# Tuning a minibinder against 5-formyltetrahydrofolate cyclo-ligase

The target was 5-formyltetrahydrofolate cyclo-ligase, an enzyme of folate metabolism, from Holdemania. The site combined its lysine-rich N-terminal helix with nearby loops, which a 90-residue minibinder faced with its second and third helices.

Target sequence: MDKKALRKLAQMKRHELPPLLKAQFDENIRSQLIKVQEPYQKIGMYISINDEADTRRILQHLLDQGKQIAVPKCVVREGRNTLDFYWIEGLEDCIPSRFELLEPVAQPSRKAALSELELMIVPVVGFDWRKNRIGYGKGYYDSVLDTFPGLKVGLAYTMQRVADFEPEAFDVPLDMIITEQGSL

Starting binder: RRPQDMTNRELNAEVVQLEQQVREALAAKDTGAAERGLTRLFRIFIVLTQNAEAAGSSEAAIERIDQDETRIIVPFLAELSDVKEAAARQ

Co-folded model of the target and the binder:
């Protein structure tokens, strides 16, 4: 199975989600994530862009509740794409970057060690029935999820689901995928 | 006609017709026609899945729809990518 073509199919389908339905699906996902995150204090979370499942409202809500939120910054280390995570107190701690991402200012005193994070909320382009994840194909999350010791939770819409595919070496399935219709 | 306004029987019949149309477009290197057909195909599968969900179909039944979608569309997307890349090298 061509993983690049699977990614394209999932991207095309997600792009078709009408804005009003997306808002409804995002609210359903947000309600579930509030319950899932409750026992955790230190949370890694992507800042959503474009047609991704929304994280901006829940991120601010969790900060207001006293949770510690670290957000990713894309970096290249030893020729490999990876992510550093930084603690933030609000989205105002972030600046626009390449690819229309919103990223934290890389203050060394705010850098979060991956071993500190109990839960990581990751973006999903596609997923299968076994919770294997298809990302954007740039390797950023693949480099951190392989060794991440905490709970790995993806947010996605059911339309992003594809037939089961063969994962690549070092790919690990997510622990949970929250969709508008429940979790896997 | 919008897929939302069609019966499952009509939708499945159109999938068969679209498979042939996309295959012919790719053979002719007509990437525009192939893209239009593939766009129609995945929109049909979105509706088929939505109809199954609304009907309370089992996970196995919904998984079969996902399998059919992948089996039909993914090879065409791969071939379309190859045709586009070959054209770009010209």
């Amino acid at each position: 199975m061509d993983k690049k073509a699977l990614r394209k199919l999932a991207q095309m389908k997600r792009h078709e989600l009408p804005p009003l339905l997306k808002a409804q699906f995002d609210e359903n996902i947000r309600s579930q994530l509030i319950k899932v995150q409750e026992p955790y204090q230190k949370i890694g979370m992507y800042i959503s862009i474009n047609d991704e499942a929304d994280t901006r409202r829940i991120l601010q809500h969790l900060l207001d509740q006293g949770k510690q939120i670290a957000v990713p910054k894309c970096v290249v280390r030893e020729g490999r794409n990876t992510l550093d995570f930084y603690w933030i107190e609000g989205l105002e701690d972030c600046i626009p970057s390449r690819f229309e991402l919103l990223e934290p200012v890389a203050q060394p005193s705010r850098k979060a060690a991956l071993s500190e994070l109990e839960l990581m909320i990751v973006p999903v382009v596609g997923f299968d029935w076994r919770k294997n994840r298809i990302g954007y194909g740039k390797g950023y999350y693949d480099s951190v999820l392989d060794t991440f010791p905490g709970l790995k939770v993806g947010l996605a819409y059911t339309m992003q689901r594809v037939a089961d595919f063969e994962p690549e070496a070092f790919d690990v399935p997510l622990d949970m995928i929250i969709t508008e219709q429940g979790s896997l | 006609r919008r897929p939302q306004d069609m019966t499952n029987r009509e939708l499945n019949a159109e999938v068969v017709q679209l498979e042939q149309q996309v295959r012919e477009a790719l053979a002719a290197k007509d990437t525009g026609a192939a893209e239009r057909g593939l766009t129609r195909l995945f929109r049909i599968f979105i509706v088929l899945t939505q109809n199954a969900e609304a009907a309370g179909s089992s996970e196995a039944a919904i998984e079969r729809i996902d399998q059919d979608e992948t089996r039909i569309i993914v090879p065409f997307l791969a071939e379309l990518s190859d045709v586009k890349e070959a054209a770009a090298r010209q």

All structures and outcomes here were computed rather than measured, so real binding may differ. Each trial mutated the baseline, meaning the best binder so far, and was compared with it.

## 1. Threonine 70 to valine

Mutating threonine 70 to valine had a negative predicted effect. On helix 3, Thr70 had hydrogen-bonded to the backbone of target Ala163. Valine kept the packing against target Met1 and Ala163 and added Leu6, but it lacks a hydroxyl, and the lost bond probably outweighed that gain. Threonine stayed.

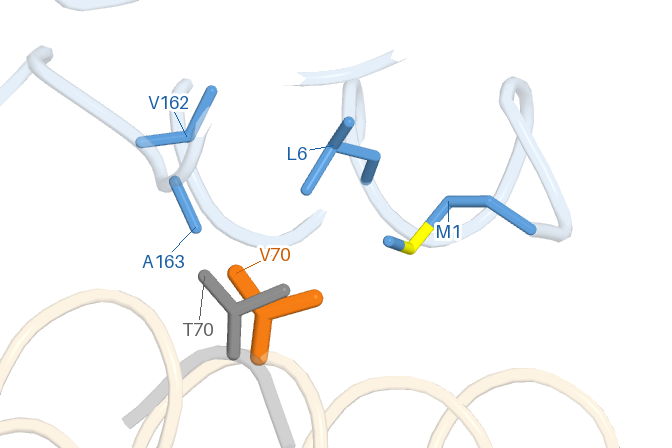
Threonine 70 (gray) to valine (orange), with target Met1, Leu6, Val162 and Ala163 in blue. Here and below, any dashes link polar atoms that lie close in one sampled model; a bond that most other predictions lack is treated as absent in the text.

## 2. Arginine 43 to aspartate

Changing arginine 43 to aspartate ranked far lower. Arg43, on helix 2, had formed a salt bridge with target Glu16, whereas the variant could not be placed reliably on the target. Replacing attraction with repulsion was the likely cause, and arginine was retained.

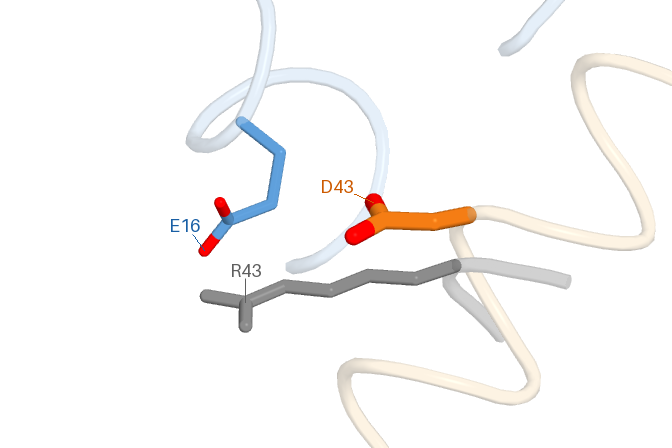
Arginine 43 to aspartate, beside target Glu16.

## 3. Isoleucine 46 to glutamate, glutamine 67 to threonine

With isoleucine 46 changed to glutamate and glutamine 67 to threonine, predicted affinity fell steeply. Ile46 had rested against target Lys13, while Gln67 only grazed target Ala163. No dependable complex emerged, and the pair was dropped. A charge may have been unwelcome against the lysine's hydrocarbon stem, but neither mutation was tested alone.

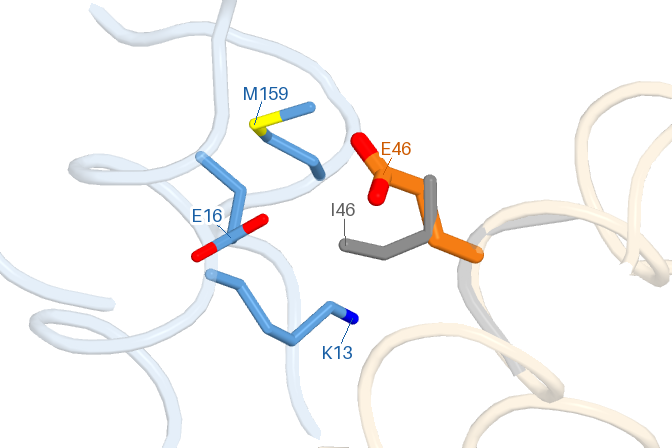
Isoleucine 46 to glutamate, overlaid on the baseline pose near target Lys13, Glu16 and Met159.

## 4. Leucine 77 to tyrosine, alanine 78 to glutamate

Mutating leucine 77 to tyrosine and alanine 78 to glutamate was predicted to diminish binding greatly. Leu77 had nestled among target Lys8, Leu9 and Met12, with the binder's Ala78 against target Asp2. The variant's placement was uncertain. Tyrosine may have been too bulky, or glutamate repelled by Asp2, and neither was kept.

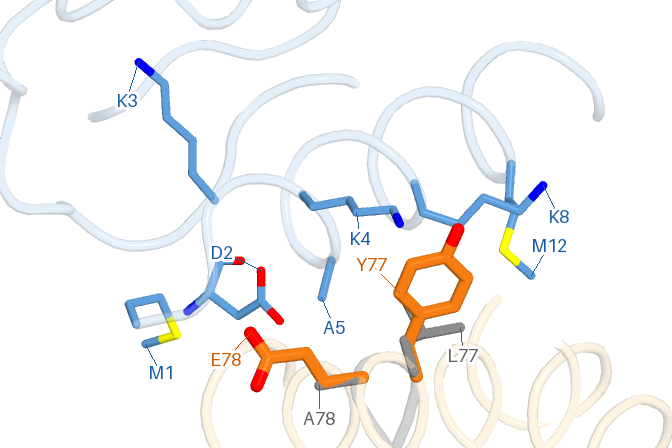
Leucine 77 to tyrosine and alanine 78 to glutamate, superimposed on the baseline pose near target Asp2, Ala5, Lys8 and Met12.

## 5. Leucine 77 to alanine

Changing only leucine 77 to alanine ranked far lower and left no trustworthy binding arrangement. A methyl group probably could not fill the space among target Lys8, Leu9 and Met12. This suggested that Leu77, which stayed, was a hydrophobic anchor for helix 3.

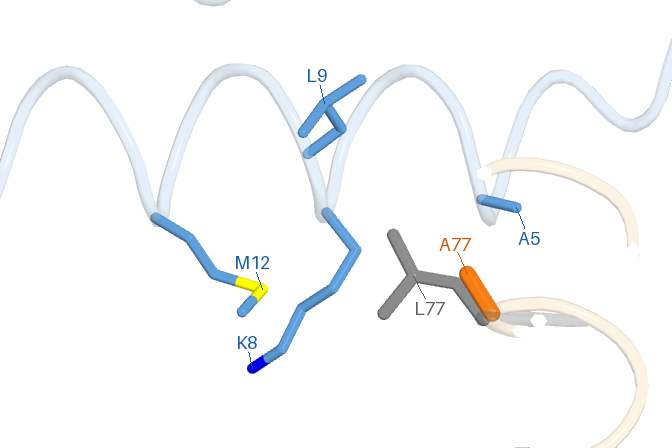
Leucine 77 to alanine, overlaid on the baseline pose with target Ala5, Lys8, Leu9 and Met12.

## 6. Glutamate 53 to aspartate, alanine 78 to glutamine

Together, glutamate 53 to aspartate and alanine 78 to glutamine had a strongly negative predicted effect. Binder residue 53 still leaned on target Gln181, while Gln78 merely brushed target Asp2 and Ala5, loosening alanine's contact with Asp2. These modest shifts did not explain so large a drop. The starting design remained the baseline.

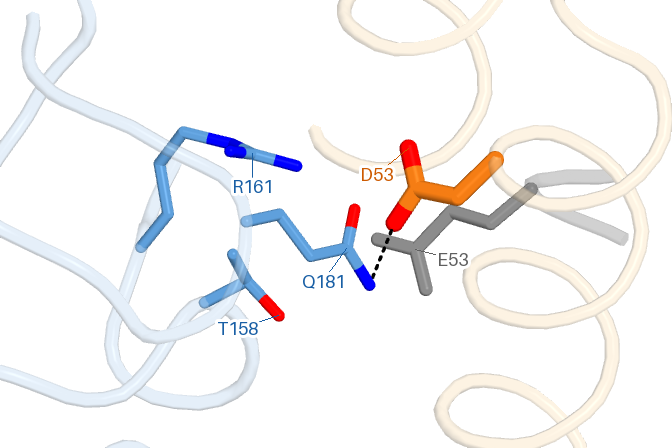
Glutamate 53 to aspartate, with target Thr158, Arg161 and Gln181.

## 7. Leucine 38 to isoleucine

Mutating leucine 38 to isoleucine ranked higher. Leu38, on helix 2, had made no consistent contact with the target. Isoleucine lightly touched target Met12, and the binder's Ile46 gained packing against target Met159. The different branching may have subtly improved the helix's fit. This variant became the baseline.

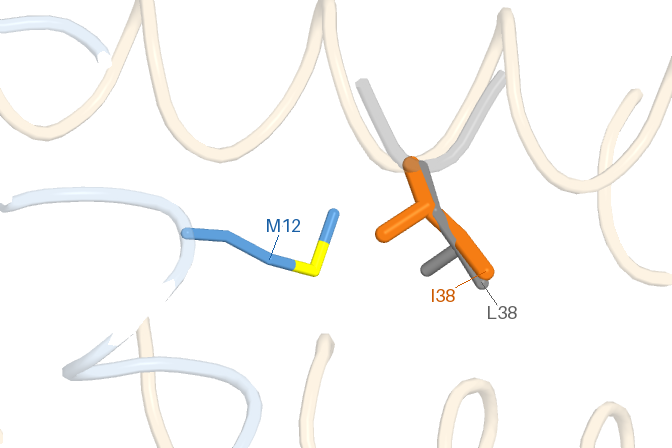
Leucine 38 to isoleucine, near target Met12.

## 8. Aspartate 66 to leucine

Changing aspartate 66 to leucine was predicted to boost binding. On helix 3, Asp66 had made a hydrogen bond to target Trp129 and a salt bridge with target Arg161. Leucine instead lay along the target loop at Arg161, Val162 and Ala163. The binder's Glu59 and Glu63 replaced its Glu53 in pairing with Arg161, although some packing against Trp129 disappeared.

Burying a charge means stripping away its water, so a nonpolar side chain plausibly suited this spot better while neighbors satisfied the arginine. Leu66 was carried forward.

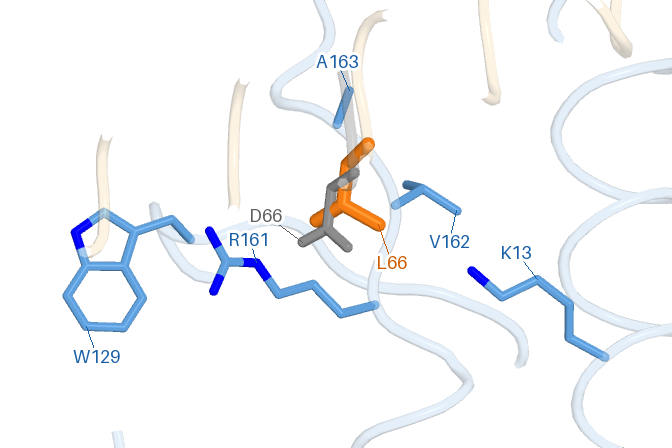
Aspartate 66 to leucine, among target Lys13, Trp129, Arg161, Val162 and Ala163.

## 9. Glutamate 63 to arginine

Mutating glutamate 63 to arginine left predicted affinity about the same. Glu63 had paired with target Arg161 and bonded to the backbone of target Asp164, despite lying near that residue's negative charge. Arginine formed a salt bridge with Asp164 and met target Trp129, but the binder's Glu59 lost its bridge to Arg161. Gains and losses apparently canceled, and Glu63 stayed.

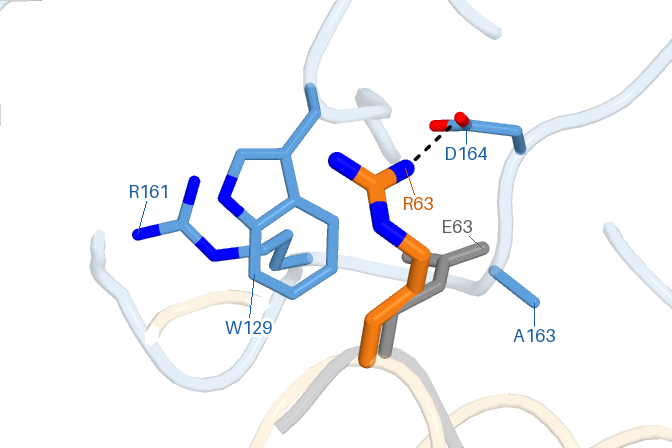
Glutamate 63 to arginine, with target Trp129, Arg161, Ala163 and Asp164.

## 10. Glutamate 53 to serine, glutamate 63 to phenylalanine

The combination of glutamate 53 to serine and glutamate 63 to phenylalanine ranked lower. Ser53 gained a hydrogen bond to target Gln181, while Phe63 sat against target Asp164 without glutamate's salt bridge or backbone bond. Those unreplaced polar contacts may have mattered, though either mutation could have been responsible. Both were discarded.

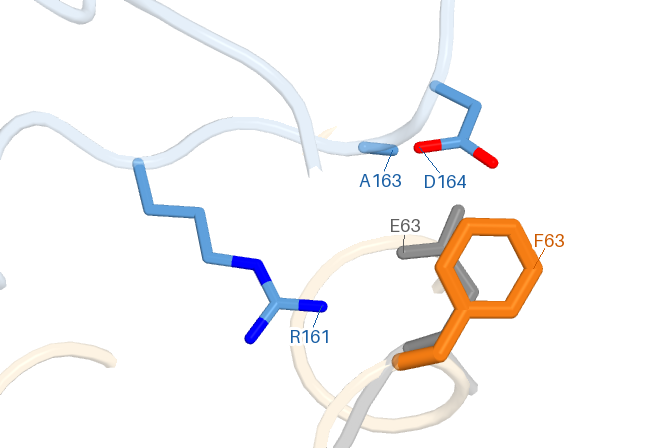
Glutamate 63 to phenylalanine, beside target Arg161, Ala163 and Asp164.

## 11. Isoleucine 46 to valine

When isoleucine 46 was mutated to valine, predicted affinity fell. Packing against target Lys13 gave way to glancing contact with Lys13 and Met159, and the binder's Arg43 stopped packing against target Glu16. One carbon smaller, valine seemed to lack the necessary reach, and the baseline held.

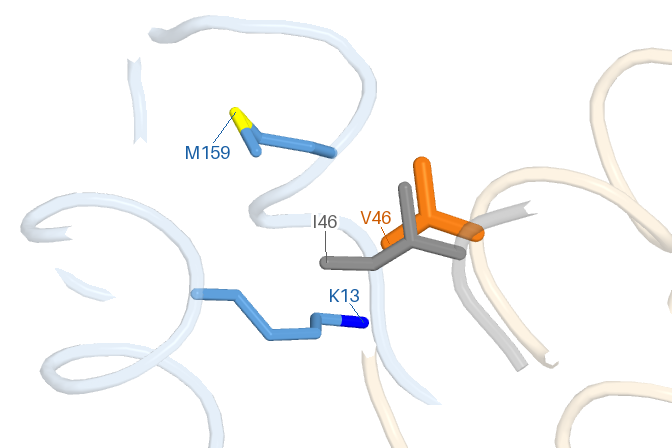
Isoleucine 46 to valine, near target Lys13 and Met159.

## 12. Leucine 77 to glutamine

Changing leucine 77 to glutamine had a negative predicted effect. Glutamine only skimmed target Lys8 and Met12 and lost Leu9, while the binder's Glu59 and Glu63 lost their salt bridges to target Arg161. Taken with the alanine result, this suggested a need for both adequate size and nonpolar character. Leucine was kept.

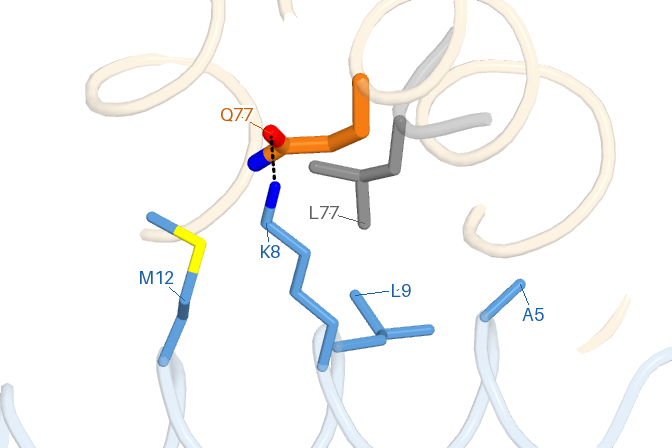
Leucine 77 to glutamine, with target Ala5, Lys8, Leu9 and Met12.

## 13. Phenylalanine 42 to valine, valine 74 to leucine

With phenylalanine 42 changed to valine and valine 74 to leucine, predicted affinity rose. On helix 2, Val42 kept target Met12 and Lys13 but gave up Leu9 and Glu16. On helix 3, Leu74 kept target Ala5 and Leu6 and reached Leu9. The binder's Ile38 also settled against target Met12, and its Ile62 and Glu63 engaged target Trp129 as the salt bridges to Arg161 were lost.

Shifting bulk between the helices may have improved the fit, though the mutations' separate contributions were unknown. Both entered the baseline.

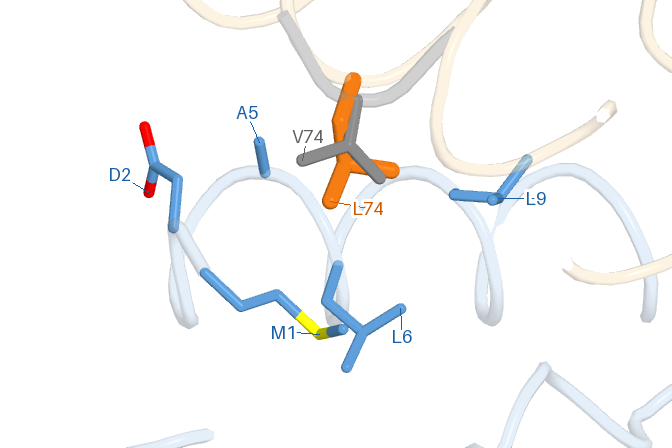
Valine 74 to leucine, with target Met1, Asp2, Ala5, Leu6 and Leu9.

## 14. Glutamate 63 to alanine

Mutating glutamate 63 to alanine made little difference to the ranking. Alanine lost the hydrogen bonds to target Trp129 and the Asp164 backbone but still touched Trp129, now joined by the binder's Leu66. Relief from repulsion by Asp164 may have offset the missing bonds. The baseline was unchanged.

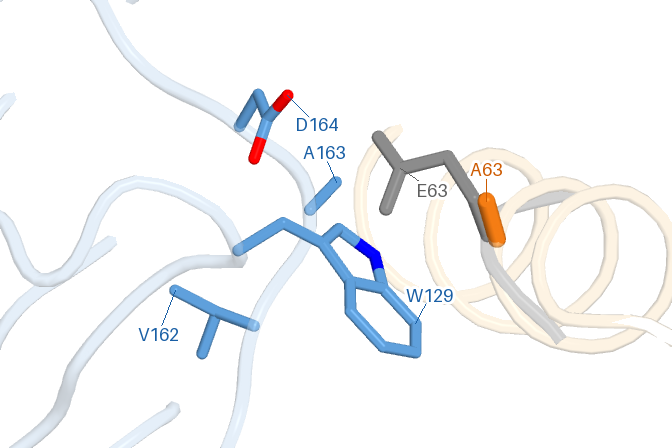
Glutamate 63 to alanine, near target Trp129, Val162, Ala163 and Asp164.

## 15. Isoleucine 46 to tryptophan, glutamate 63 to leucine

Changing isoleucine 46 to tryptophan and glutamate 63 to leucine was predicted to diminish binding. Trp46 kept target Met159 but left Lys13 and Glu16 for Leu17, Pro18 and Leu21. Leu63 lost glutamate's hydrogen bonds and scarcely reached target Ala163 and Asp164. Since position 63 had tolerated other changes, tryptophan's bulk was a plausible but unproven cause. Neither mutation was adopted.

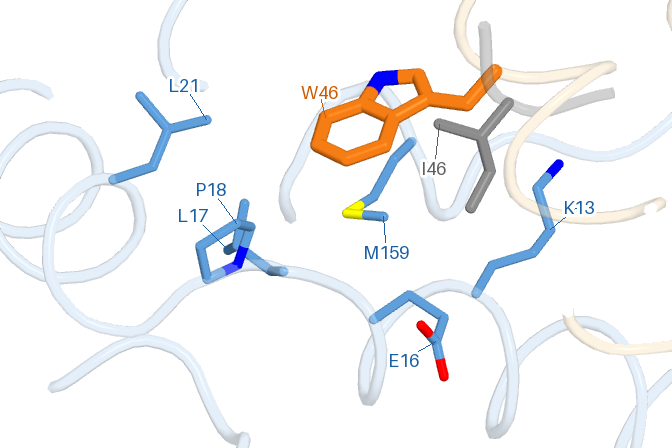
Isoleucine 46 to tryptophan, among target Lys13, Glu16, Leu17, Pro18, Leu21 and Met159.

## What the predictions favored

The best design, from trial 13, ranked far higher than the start. It carried leucine 38 to isoleucine, phenylalanine 42 to valine, aspartate 66 to leucine and valine 74 to leucine.

Final binder: RRPQDMTNRELNAEVVQLEQQVREALAAKDTGAAERGITRLVRIFIVLTQNAEAAGSSEAAIERILQDETRIILPFLAELSDVKEAAARQ

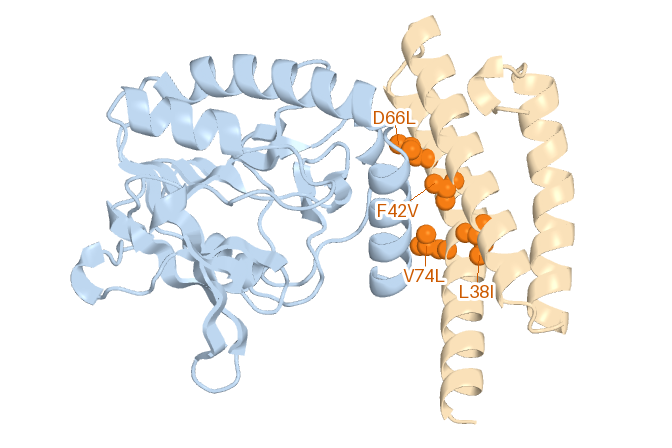
The final complex, with the target pale blue, the binder pale orange and the side chains differing from the start as orange spheres.

Along the target's N-terminal helix, the predictions favored branched aliphatic side chains on the binder: Leu77, Ile46, Ile38 and the jointly tested Val42 and Leu74. They also preferred leucine to aspartate at binder position 66, against the target loop from Arg161 to Ala163.

Among the binder's polar residues, they favored Arg43 opposite target Glu16 and, in the starting design, threonine over valine at position 70. The binder's Glu69 and Glu85 paired with target Lys13 and Lys4, respectively, but were never varied. Position 63 accepted arginine or alanine despite glutamate's extensive contacts.

The predictions argued against reversing the charge at binder position 43, shrinking 46 or 77, or making 77 polar. Aromatics at 46 or 77, an acid at 46 and larger residues at 78 also looked unfavorable, although that evidence came only from paired mutations.